The site on this glutaredoxin domain-containing protein from Puccinia mixes exposed hydrophobic side chains with hydroxyl groups and a cluster of opposite charges. A binder has to cover the greasy surface while leaving the polar groups with either a partner or access to water.

The target sequence: MATLFRMMRSFTNCSLLKMSTNANHLSVNELNEIQKSIDTLISSNKVLIFSKSYCPYCDRSKSFLNDKLKSKQIKIKSLELDLEPNGSIIQTLLSKRLNKEKITVPQIFINSQHIGGCDDLLTKEQKGELDQLL

The starting design, a helical minibinder of 64 residues: SKREALEAFRREQDEELIREMRNMDEDELMSTFMAKLEYVESIDDPQANALKDRMLDVVLERAQ

Predicted structure:
Amino acid sequence: MATLFRMMRSFTNCSLLKMSTNANHLSVNELNEIQKSIDTLISSNKVLIFSKSYCPYCDRSKSFLNDKLKSKQIKIKSLELDLEPNGSIIQTLLSKRLNKEKITVPQIFINSQHIGGCDDLLTKEQKGELDQLL
Amino acid sequence: SKREALEAFRREQDEELIREMRNMDEDELMSTFMAKLEYVESIDDPQANALKDRMLDVVLERAQ
């Protein structure tokens, strides 16, 4: 009691203020809908990149894939987590899906398979394994 | 040392939070999760990220 009460007493006013100043209210149902949206993004896009708009590795991954896919008429879907209203939640849910406490960007999916980040993508290309996925 | 004592206190606080979250109703659980997620992301150290992962487990188990 005392330990949680001290934390809650100190943070009850602060946590209530944080919740009042945090414009994002999220219910369990809305969390489940975000999970479903992630599932749909992964399943409906042949190439999907979870990205941040300021990230150089994300830019490198996009440039490489755009060049490689130019002749194949395959569209790349990129989700810019820093620009999404629920980007933090999406990244948190993605980390759980990937069984990691923290993830970086980019995170690349091809044919619903998790490829990894920029280095993982380029390693697959170096090994000649990427073309069979495309 | 002061560092070790602060880390131990922080671990105790985290364990108590997880126990309390398991007993919260859905509205309180989600409000607590969202507030703590903001805090955890501001710290961004391994213990904060582990707490985030554990809180998410509680929330996702409730949503199932």
């Amino acid at each position: 009691m005392a330990t949680l009460f001290r934390m809650m007493r100190s943070f009850t006013n602060c946590s209530l203020l944080k919740m009042s100043t945090n414009a994002n209210h999220l219910s369990v149902n809305e969390l489940n809908e975000i999970q479903k949206s992630i599932d749909t993004l992964i399943s409906s896009n042949k190439v999907l990149i979870f990205s941040k708009s300021y990230c150089p590795y994300c830019d490198r991954s996009k440039s490489f894939l755009n060049d490689k896919l130019k002749s194949k008429q395959i569209k790349i879907k990129s989700l810019e987590l820093d620009l999404e209203p629920n980007g933090s939640i999406i990244q948190t849910l993605l980390s759980k899906r990937l069984n990691k406490e923290k993830i970086t960007v980019p995170q690349i999916f091809i044919n619903s398979q998790h490829i990894g980040g920029c280095d993982d993508l380029l390693t697959k290309e170096q090994k000649g394994e990427l073309d069979q996925l495309l | 040392s002061k560092r070790e004592a602060l880390e131990a206190f922080r671990r105790e606080q985290d364990e108590e939070l997880i126990r309390e979250m398991r007993n919260m109703d859905e509205d309180e659980l989600m409000s607590t999760f969202m507030a703590k997620l903001e805090y955890v992301e501001s710290i961004d150290d391994p213990q904060a990220n582990a707490l985030k992962d554990r809180m998410l487990d509680v929330v996702l188990e409730r949503a199932q």

All structures and binding effects here are computed and would need confirming by experiment.

At the start, the binder's second helix lays Met30 and Met34 across target Leu26, Val28 and Ile89, while its third helix runs past target Thr92, Lys96, Glu101 and Lys102. Every mutation is in the binder and is made on the baseline, the best design so far.

## Trial 1: positions 41 and 56

Mutating glutamate 41 to proline and leucine 56 to glutamate is predicted to reduce affinity sharply. In the baseline, Glu41 hydrogen bonds to target Ser88, and Leu56 lies against target Thr92, Leu93 and Lys96. The variant cannot be placed reliably. Proline may disrupt the helix and glutamate puts charge into a packed site, but their effects cannot be separated.

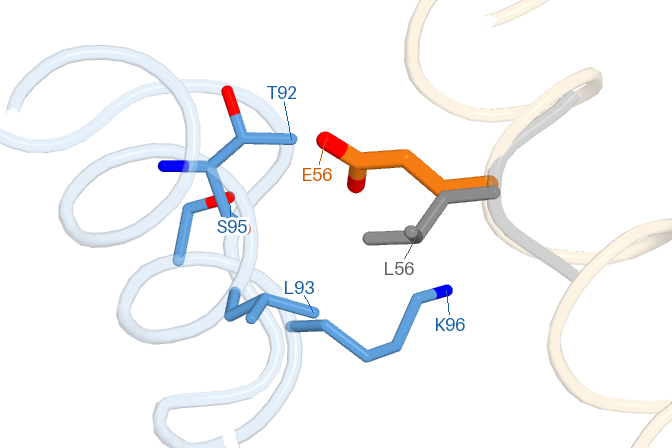
Leucine 56 to glutamate, overlaid on the earlier pose, with the old side chain gray, the new one orange and target Thr92, Leu93, Ser95 and Lys96 blue. In every panel, a dashed line is a polar contact in that particular model; a bond that most other predictions lack is treated as absent in the text.

## Trial 2: positions 49 and 60

The computed outcome of asparagine 49 to isoleucine with leucine 60 to lysine is a large loss. Asn49 rests on target Glu101 and Lys102, while Leu60 grazes target Leu31, Gln35, Leu93 and Lys96. No trustworthy pose remains. A positive charge near target Lys96 could be unfavorable, though either mutation may contribute.

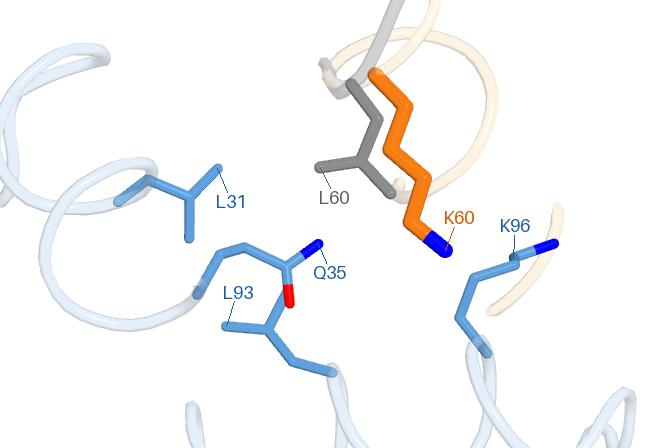
Leucine 60 to lysine, overlaid on the earlier pose, with target Leu31, Gln35, Leu93 and Lys96.

## Trial 3: positions 16 and 56

After glutamate 16 to serine and leucine 56 to alanine, predicted binding is reduced. Position 16 has no lasting target contact in either form. Ala56 still meets target Lys96 but no longer Thr92 or Leu93. New packing by binder Met30, Asp53 and Leu60 apparently fails to make up for the missing bulk.

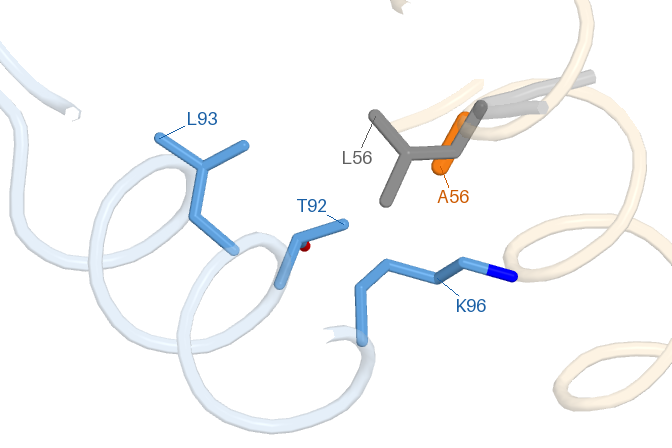
Leucine 56 to alanine, beside target Thr92, Leu93 and Lys96.

## Trial 4: position 17

Should leucine 17 change to phenylalanine, the target is expected to be held more weakly. Neither side chain steadily touches the target from the first helix, yet the pose moves and binder Asn49 leaves target Glu101. The larger ring may act indirectly, through the packing of the binder's helices.

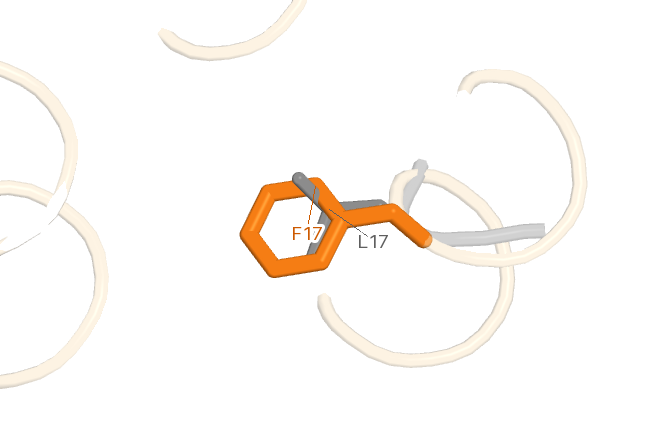
Leucine 17 to phenylalanine, with the old binder overlaid on the new pose and no target residue close enough to draw.

## Trial 5: position 31

Computed against the baseline, serine 31 to alanine is about flat for binding. Neither residue has a persistent target contact, so the hydroxyl seems dispensable. The starting design remains the baseline.

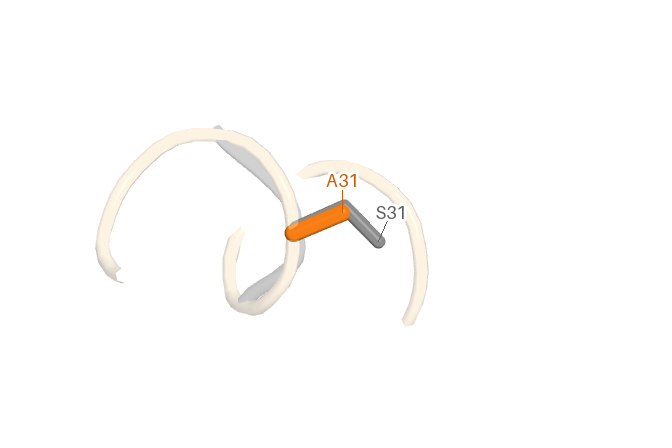
Serine 31 to alanine, with the old binder overlaid on the new pose and no target residue in range.

## Trial 6: positions 33 and 37

Phenylalanine 33 to tyrosine with leucine 37 to phenylalanine makes a much looser binder in the prediction. Both original residues lightly touch target Ile89, and Leu37 also brushes target Ser88 and Thr92. The variant has no dependable placement, suggesting that this face of the second helix lacks room for the hydroxyl, the new ring or both.

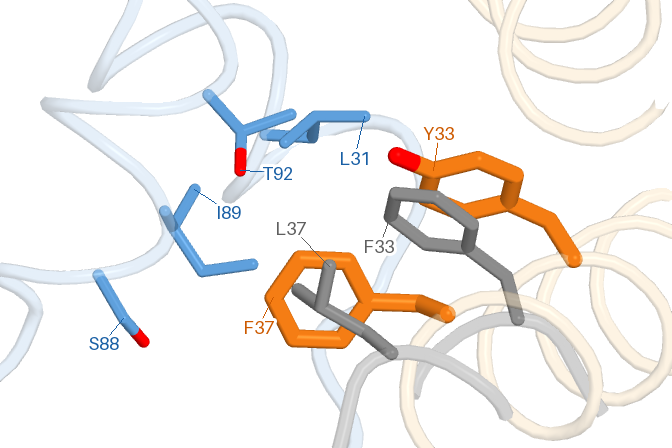
Leucine 37 to phenylalanine and phenylalanine 33 to tyrosine, with target Leu31, Ser88, Ile89 and Thr92.

## Trial 7: position 36

Mutating lysine 36 to glutamine is predicted to boost affinity. Lys36 has no steady partner, and Gln36 only skims target Asn13, but the binder resettles. Its Asp14 forms a salt bridge with target Arg9, its Leu17 packs against that arginine, and its Glu26 hydrogen bonds to the backbone of target Val28. Binder Asn49 and Lys52 lose their packing on target Glu101 and Thr92, respectively.

Removing a positive charge may ease the approach to the target's basic amino-terminal segment. Gln36 joins the baseline.

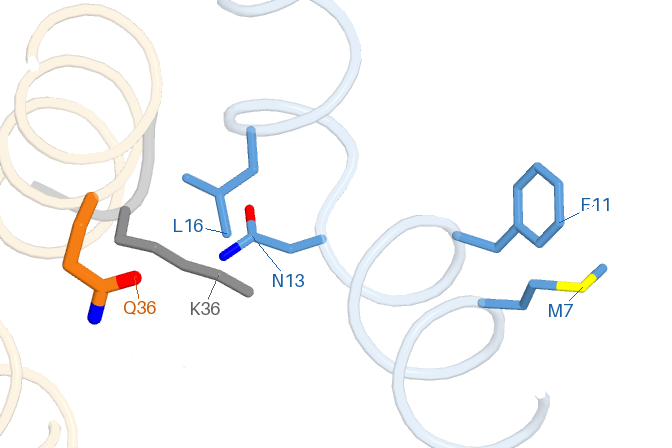
Lysine 36 to glutamine, near target Met7, Phe11, Asn13 and Leu16.

## Trial 8: position 53

The modelled outcome of aspartate 53 to leucine is a loss. Asp53 makes a salt bridge and a backbone hydrogen bond with target Lys96, and lies against target Glu101. Leucine touches both but makes neither polar interaction, and binder Glu26 loses its hydrogen bond as the pose moves. Packing seems a poor substitute for charge pairing here.

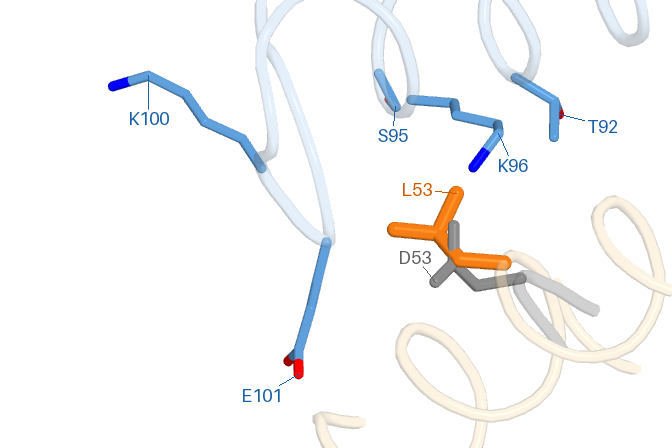
Aspartate 53 to leucine, with target Thr92, Lys96 and Glu101.

## Trial 9: position 60

After leucine 60 to phenylalanine, predicted binding is greatly reduced. Leu60 only brushes target Leu31, Gln35, Leu93 and Lys96, yet the variant finds no convincing pose. Such light contacts hardly explain the size of the loss; perhaps the rigid ring does not fit.

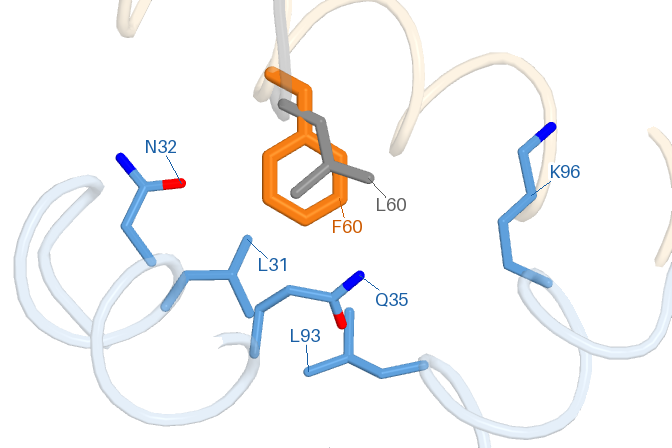
Leucine 60 to phenylalanine, among target Leu31, Asn32, Gln35, Leu93 and Lys96.

## Trial 10: position 53

Should aspartate 53 change to lysine, the target is expected to be held far more weakly. The carboxylate that pairs with target Lys96 becomes a positive charge, and no reliable complex emerges. Lysine might have suited nearby target Glu101, but complementing Lys96 appears to matter more.

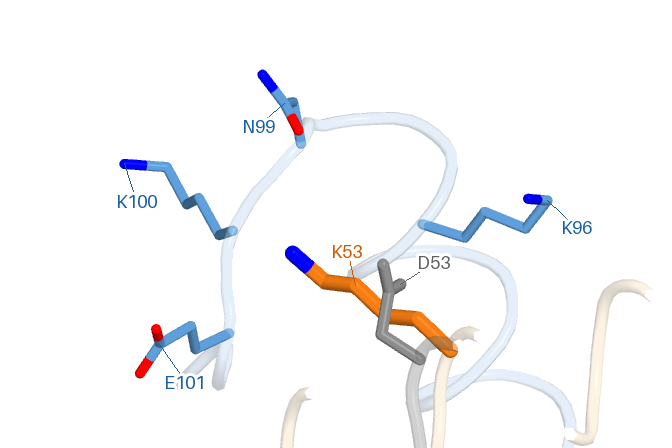
Aspartate 53 to lysine, with target Lys96, Asn99, Lys100 and Glu101.

## Trial 11: position 60

Computed against the baseline, leucine 60 to glutamine is strongly negative for binding. A polar amide replaces the hydrocarbon near target Leu31 and Leu93, and the pose becomes uncertain. Taken with phenylalanine, this suggests that both shape and hydrophobicity matter, possibly for the binder's own fold too.

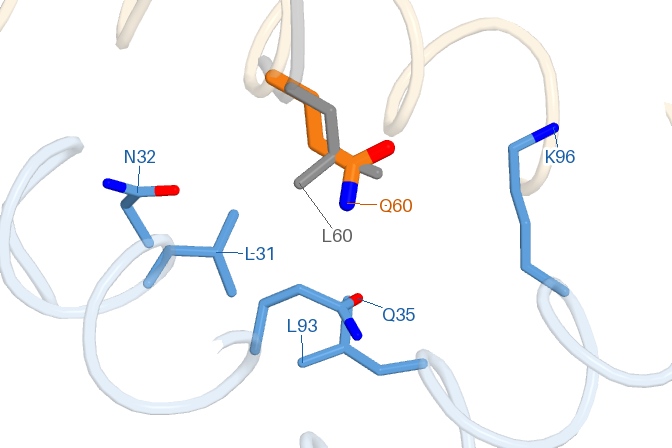
Leucine 60 to glutamine, among target Leu31, Asn32, Gln35, Leu93 and Lys96.

## Trial 12: position 49

Asparagine 49 to glutamate makes a tighter binder in the prediction. Both residues lie against target Lys102. The longer, acidic side chain may suit that lysine, but no salt bridge appears, and binder Leu17, Ala35 and Tyr39 lose packing as the pose adjusts. The contacts leave the gain largely unexplained. Glu49 is carried forward with Gln36.

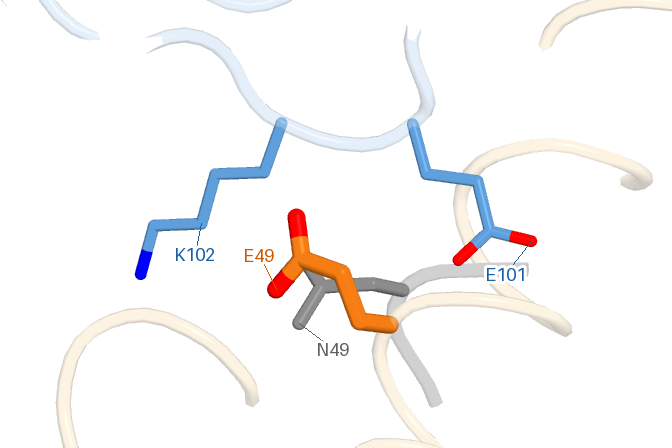
Asparagine 49 to glutamate, beside target Glu101 and Lys102.

## Trial 13: positions 37 and 52

Mutating leucine 37 to asparagine and lysine 52 to isoleucine is predicted to reduce affinity sharply. Leu37 now packs against target Ser88, Ile89 and Thr92; asparagine stays on Ile89 and hydrogen bonds to the serine and threonine. Lys52 hydrogen bonds to target Thr92 and the backbone of target Glu101, whereas isoleucine scarcely reaches Thr92. The new bonds apparently do not repay what the pair gives up.

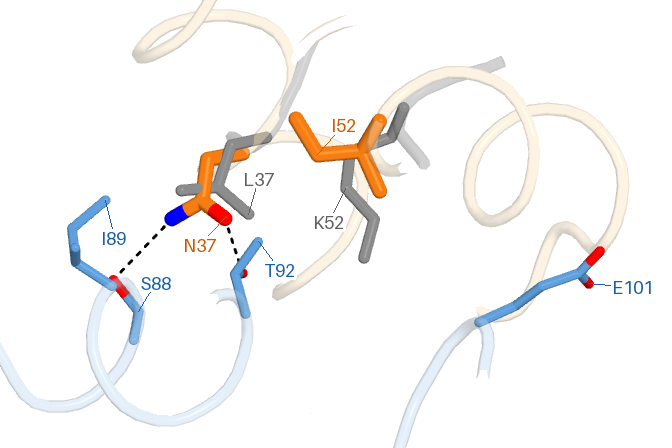
Leucine 37 to asparagine and lysine 52 to isoleucine, with target Ser88, Ile89, Thr92 and Glu101.

## Trial 14: positions 13 and 50

The computed outcome of glutamine 13 to histidine with alanine 50 to isoleucine is essentially no change. Position 13 goes from no steady contact to grazing target Arg9 and Thr12, and position 50 stays at the fringe of target Glu101. Binder Glu49 gains a salt bridge to target Lys102 amid other small rearrangements, without net benefit. Neither mutation is kept.

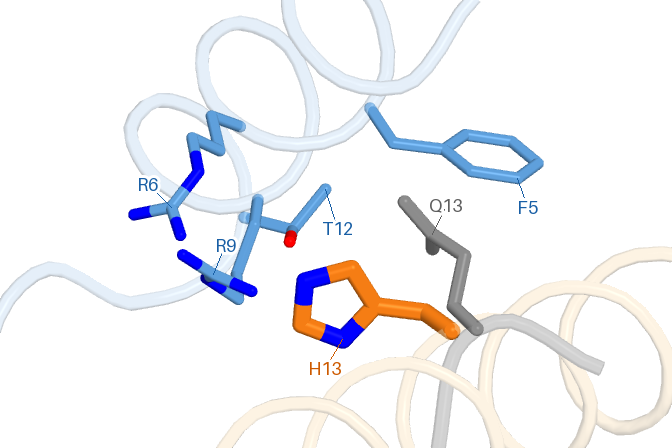
Glutamine 13 to histidine, near target Phe5, Arg6, Arg9 and Thr12.

## Trial 15: position 49

After glutamate 49 to alanine, predicted binding is greatly reduced. Alanine gives up the packing on target Lys102 and only just meets target Glu101. New contacts from binder Leu56 and Val59 do not compensate, so reaching that lysine seems important.

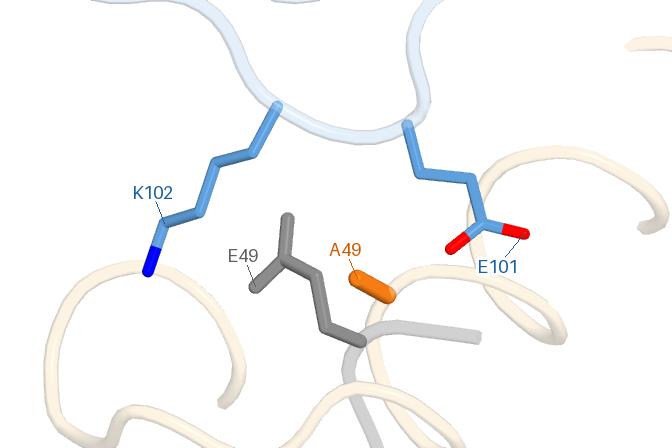
Glutamate 49 to alanine, beside target Glu101 and Lys102.

## Trial 16: positions 38 and 49

Should glutamate 38 change to phenylalanine and glutamate 49 to isoleucine, the target is expected to be held more tightly. Glu38 has no stable partner, while Phe38 brushes target Ser88. Ile49 keeps the packing on target Lys102 and extends it to Glu101, plausibly along their hydrocarbon stems.

Neither mutation can take sole credit, and both enter the baseline. The tolerance of isoleucine here points toward binder Lys60 as the trouble in trial 2, although the background differs.

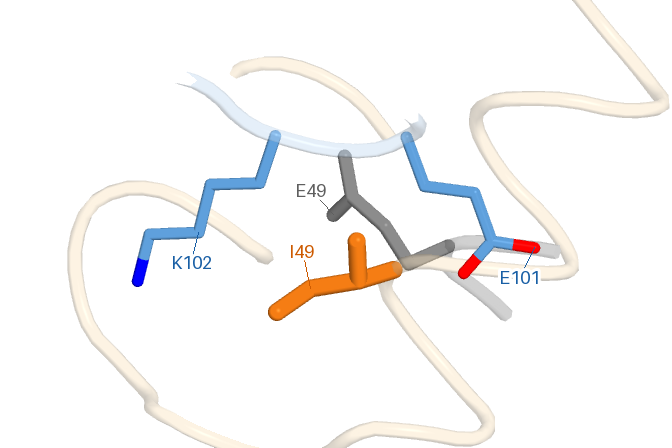
Glutamate 49 to isoleucine, beside target Glu101 and Lys102.

## Trial 17: positions 17 and 53

Computed against the baseline, leucine 17 to phenylalanine with aspartate 53 to leucine is strongly negative for binding. Either residue at 17 rests on target Phe5. Leu53 removes a like charge near target Glu101 but forfeits the salt bridge to target Lys96, and binder Ile49 and Lys52 lose contacts with the adjoining target loop. Each mutation was unfavorable alone, so both may contribute.

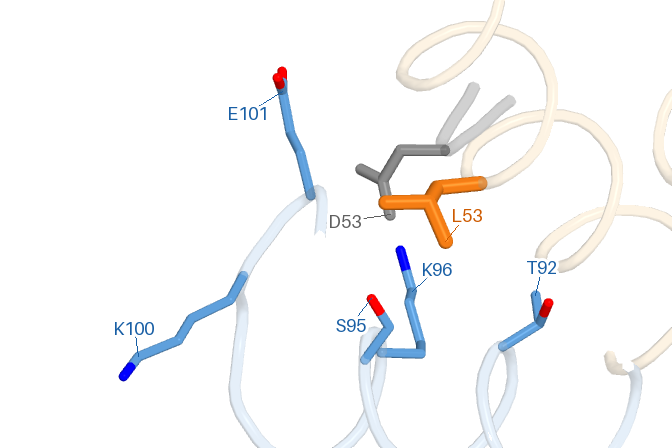
Aspartate 53 to leucine, with target Thr92, Ser95, Lys96, Lys100 and Glu101.

## Trial 18: positions 27 and 52

Aspartate 27 to glutamate with lysine 52 to tyrosine makes a much looser binder in the model. Position 27 has no steady contact either way. Tyr52 keeps a hydrogen bond to target Thr92 but loses the one to the Glu101 backbone, and binder Leu37 and Ile49 shed packing. As in trial 13, the lysine's link to the loop is a plausible cause, though not an isolated one.

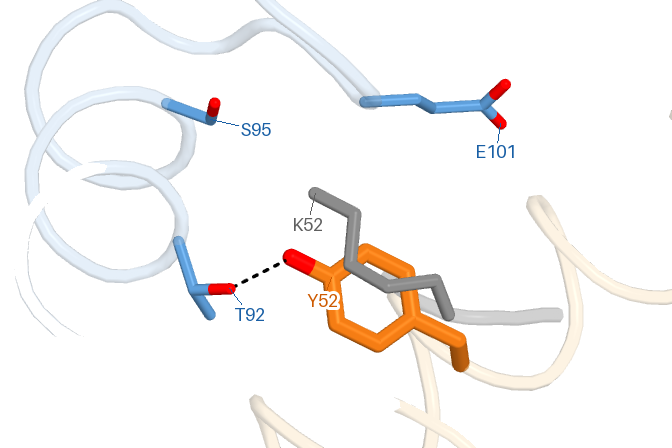
Lysine 52 to tyrosine, with target Thr92, Ser95 and Glu101.

## Trial 19: position 26

Mutating glutamate 26 to aspartate is predicted to leave affinity about the same. Both acids sit against target Val28, so the shorter one seems sufficient. Binder Glu20 gains contact with target Arg6 without clear benefit, and the baseline keeps Glu26.

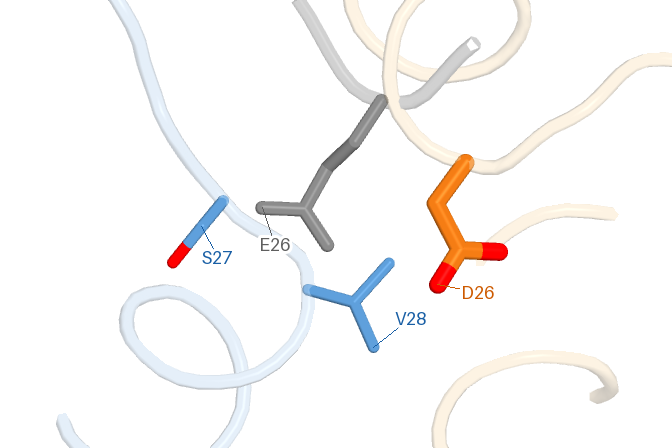
Glutamate 26 to aspartate, beside target Ser27 and Val28.

## The resulting design

The best design overall carries lysine 36 to glutamine, glutamate 38 to phenylalanine and asparagine 49 to isoleucine. It is predicted to bind far better than the start, with a confidently modelled interface.

Its sequence: SKREALEAFRREQDEELIREMRNMDEDELMSTFMAQLFYVESIDDPQAIALKDRMLDVVLERAQ

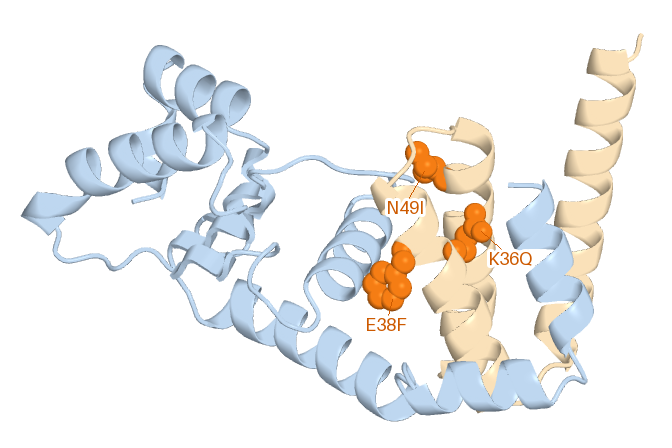
The final complex, with the target pale blue, the binder pale orange and side chains that differ from the start as orange spheres.

## What this target wants

The predictions favor aliphatic packing along the target helix that bears Ile89, Thr92 and Leu93, supplied by leucines at binder positions 37, 56 and 60. The evidence is cleanest at 60, where single mutations isolate the effect. Binder Met30 and Met34 cover the patch around target Leu26, though alternatives are untested.

Among polar contacts, they favor aspartate at binder position 53, paired with target Lys96 alongside binder Asp57. Binder Lys52, bonding to target Thr92 and the Glu101 backbone, and binder Glu41, bonding to target Ser88, also look worth keeping, on the weaker evidence of paired mutations. Binder position 49 does best with enough side chain to lie on target Lys102, and need not be charged: isoleucine accompanied by Phe38 is the best combination tried. At 36, neutral glutamine is preferred to lysine.

The predictions argue against leucine or lysine at 53, alanine at 49, phenylalanine at 17, and aromatic or polar replacements at 60, where even a lightly touching leucine is hard to replace.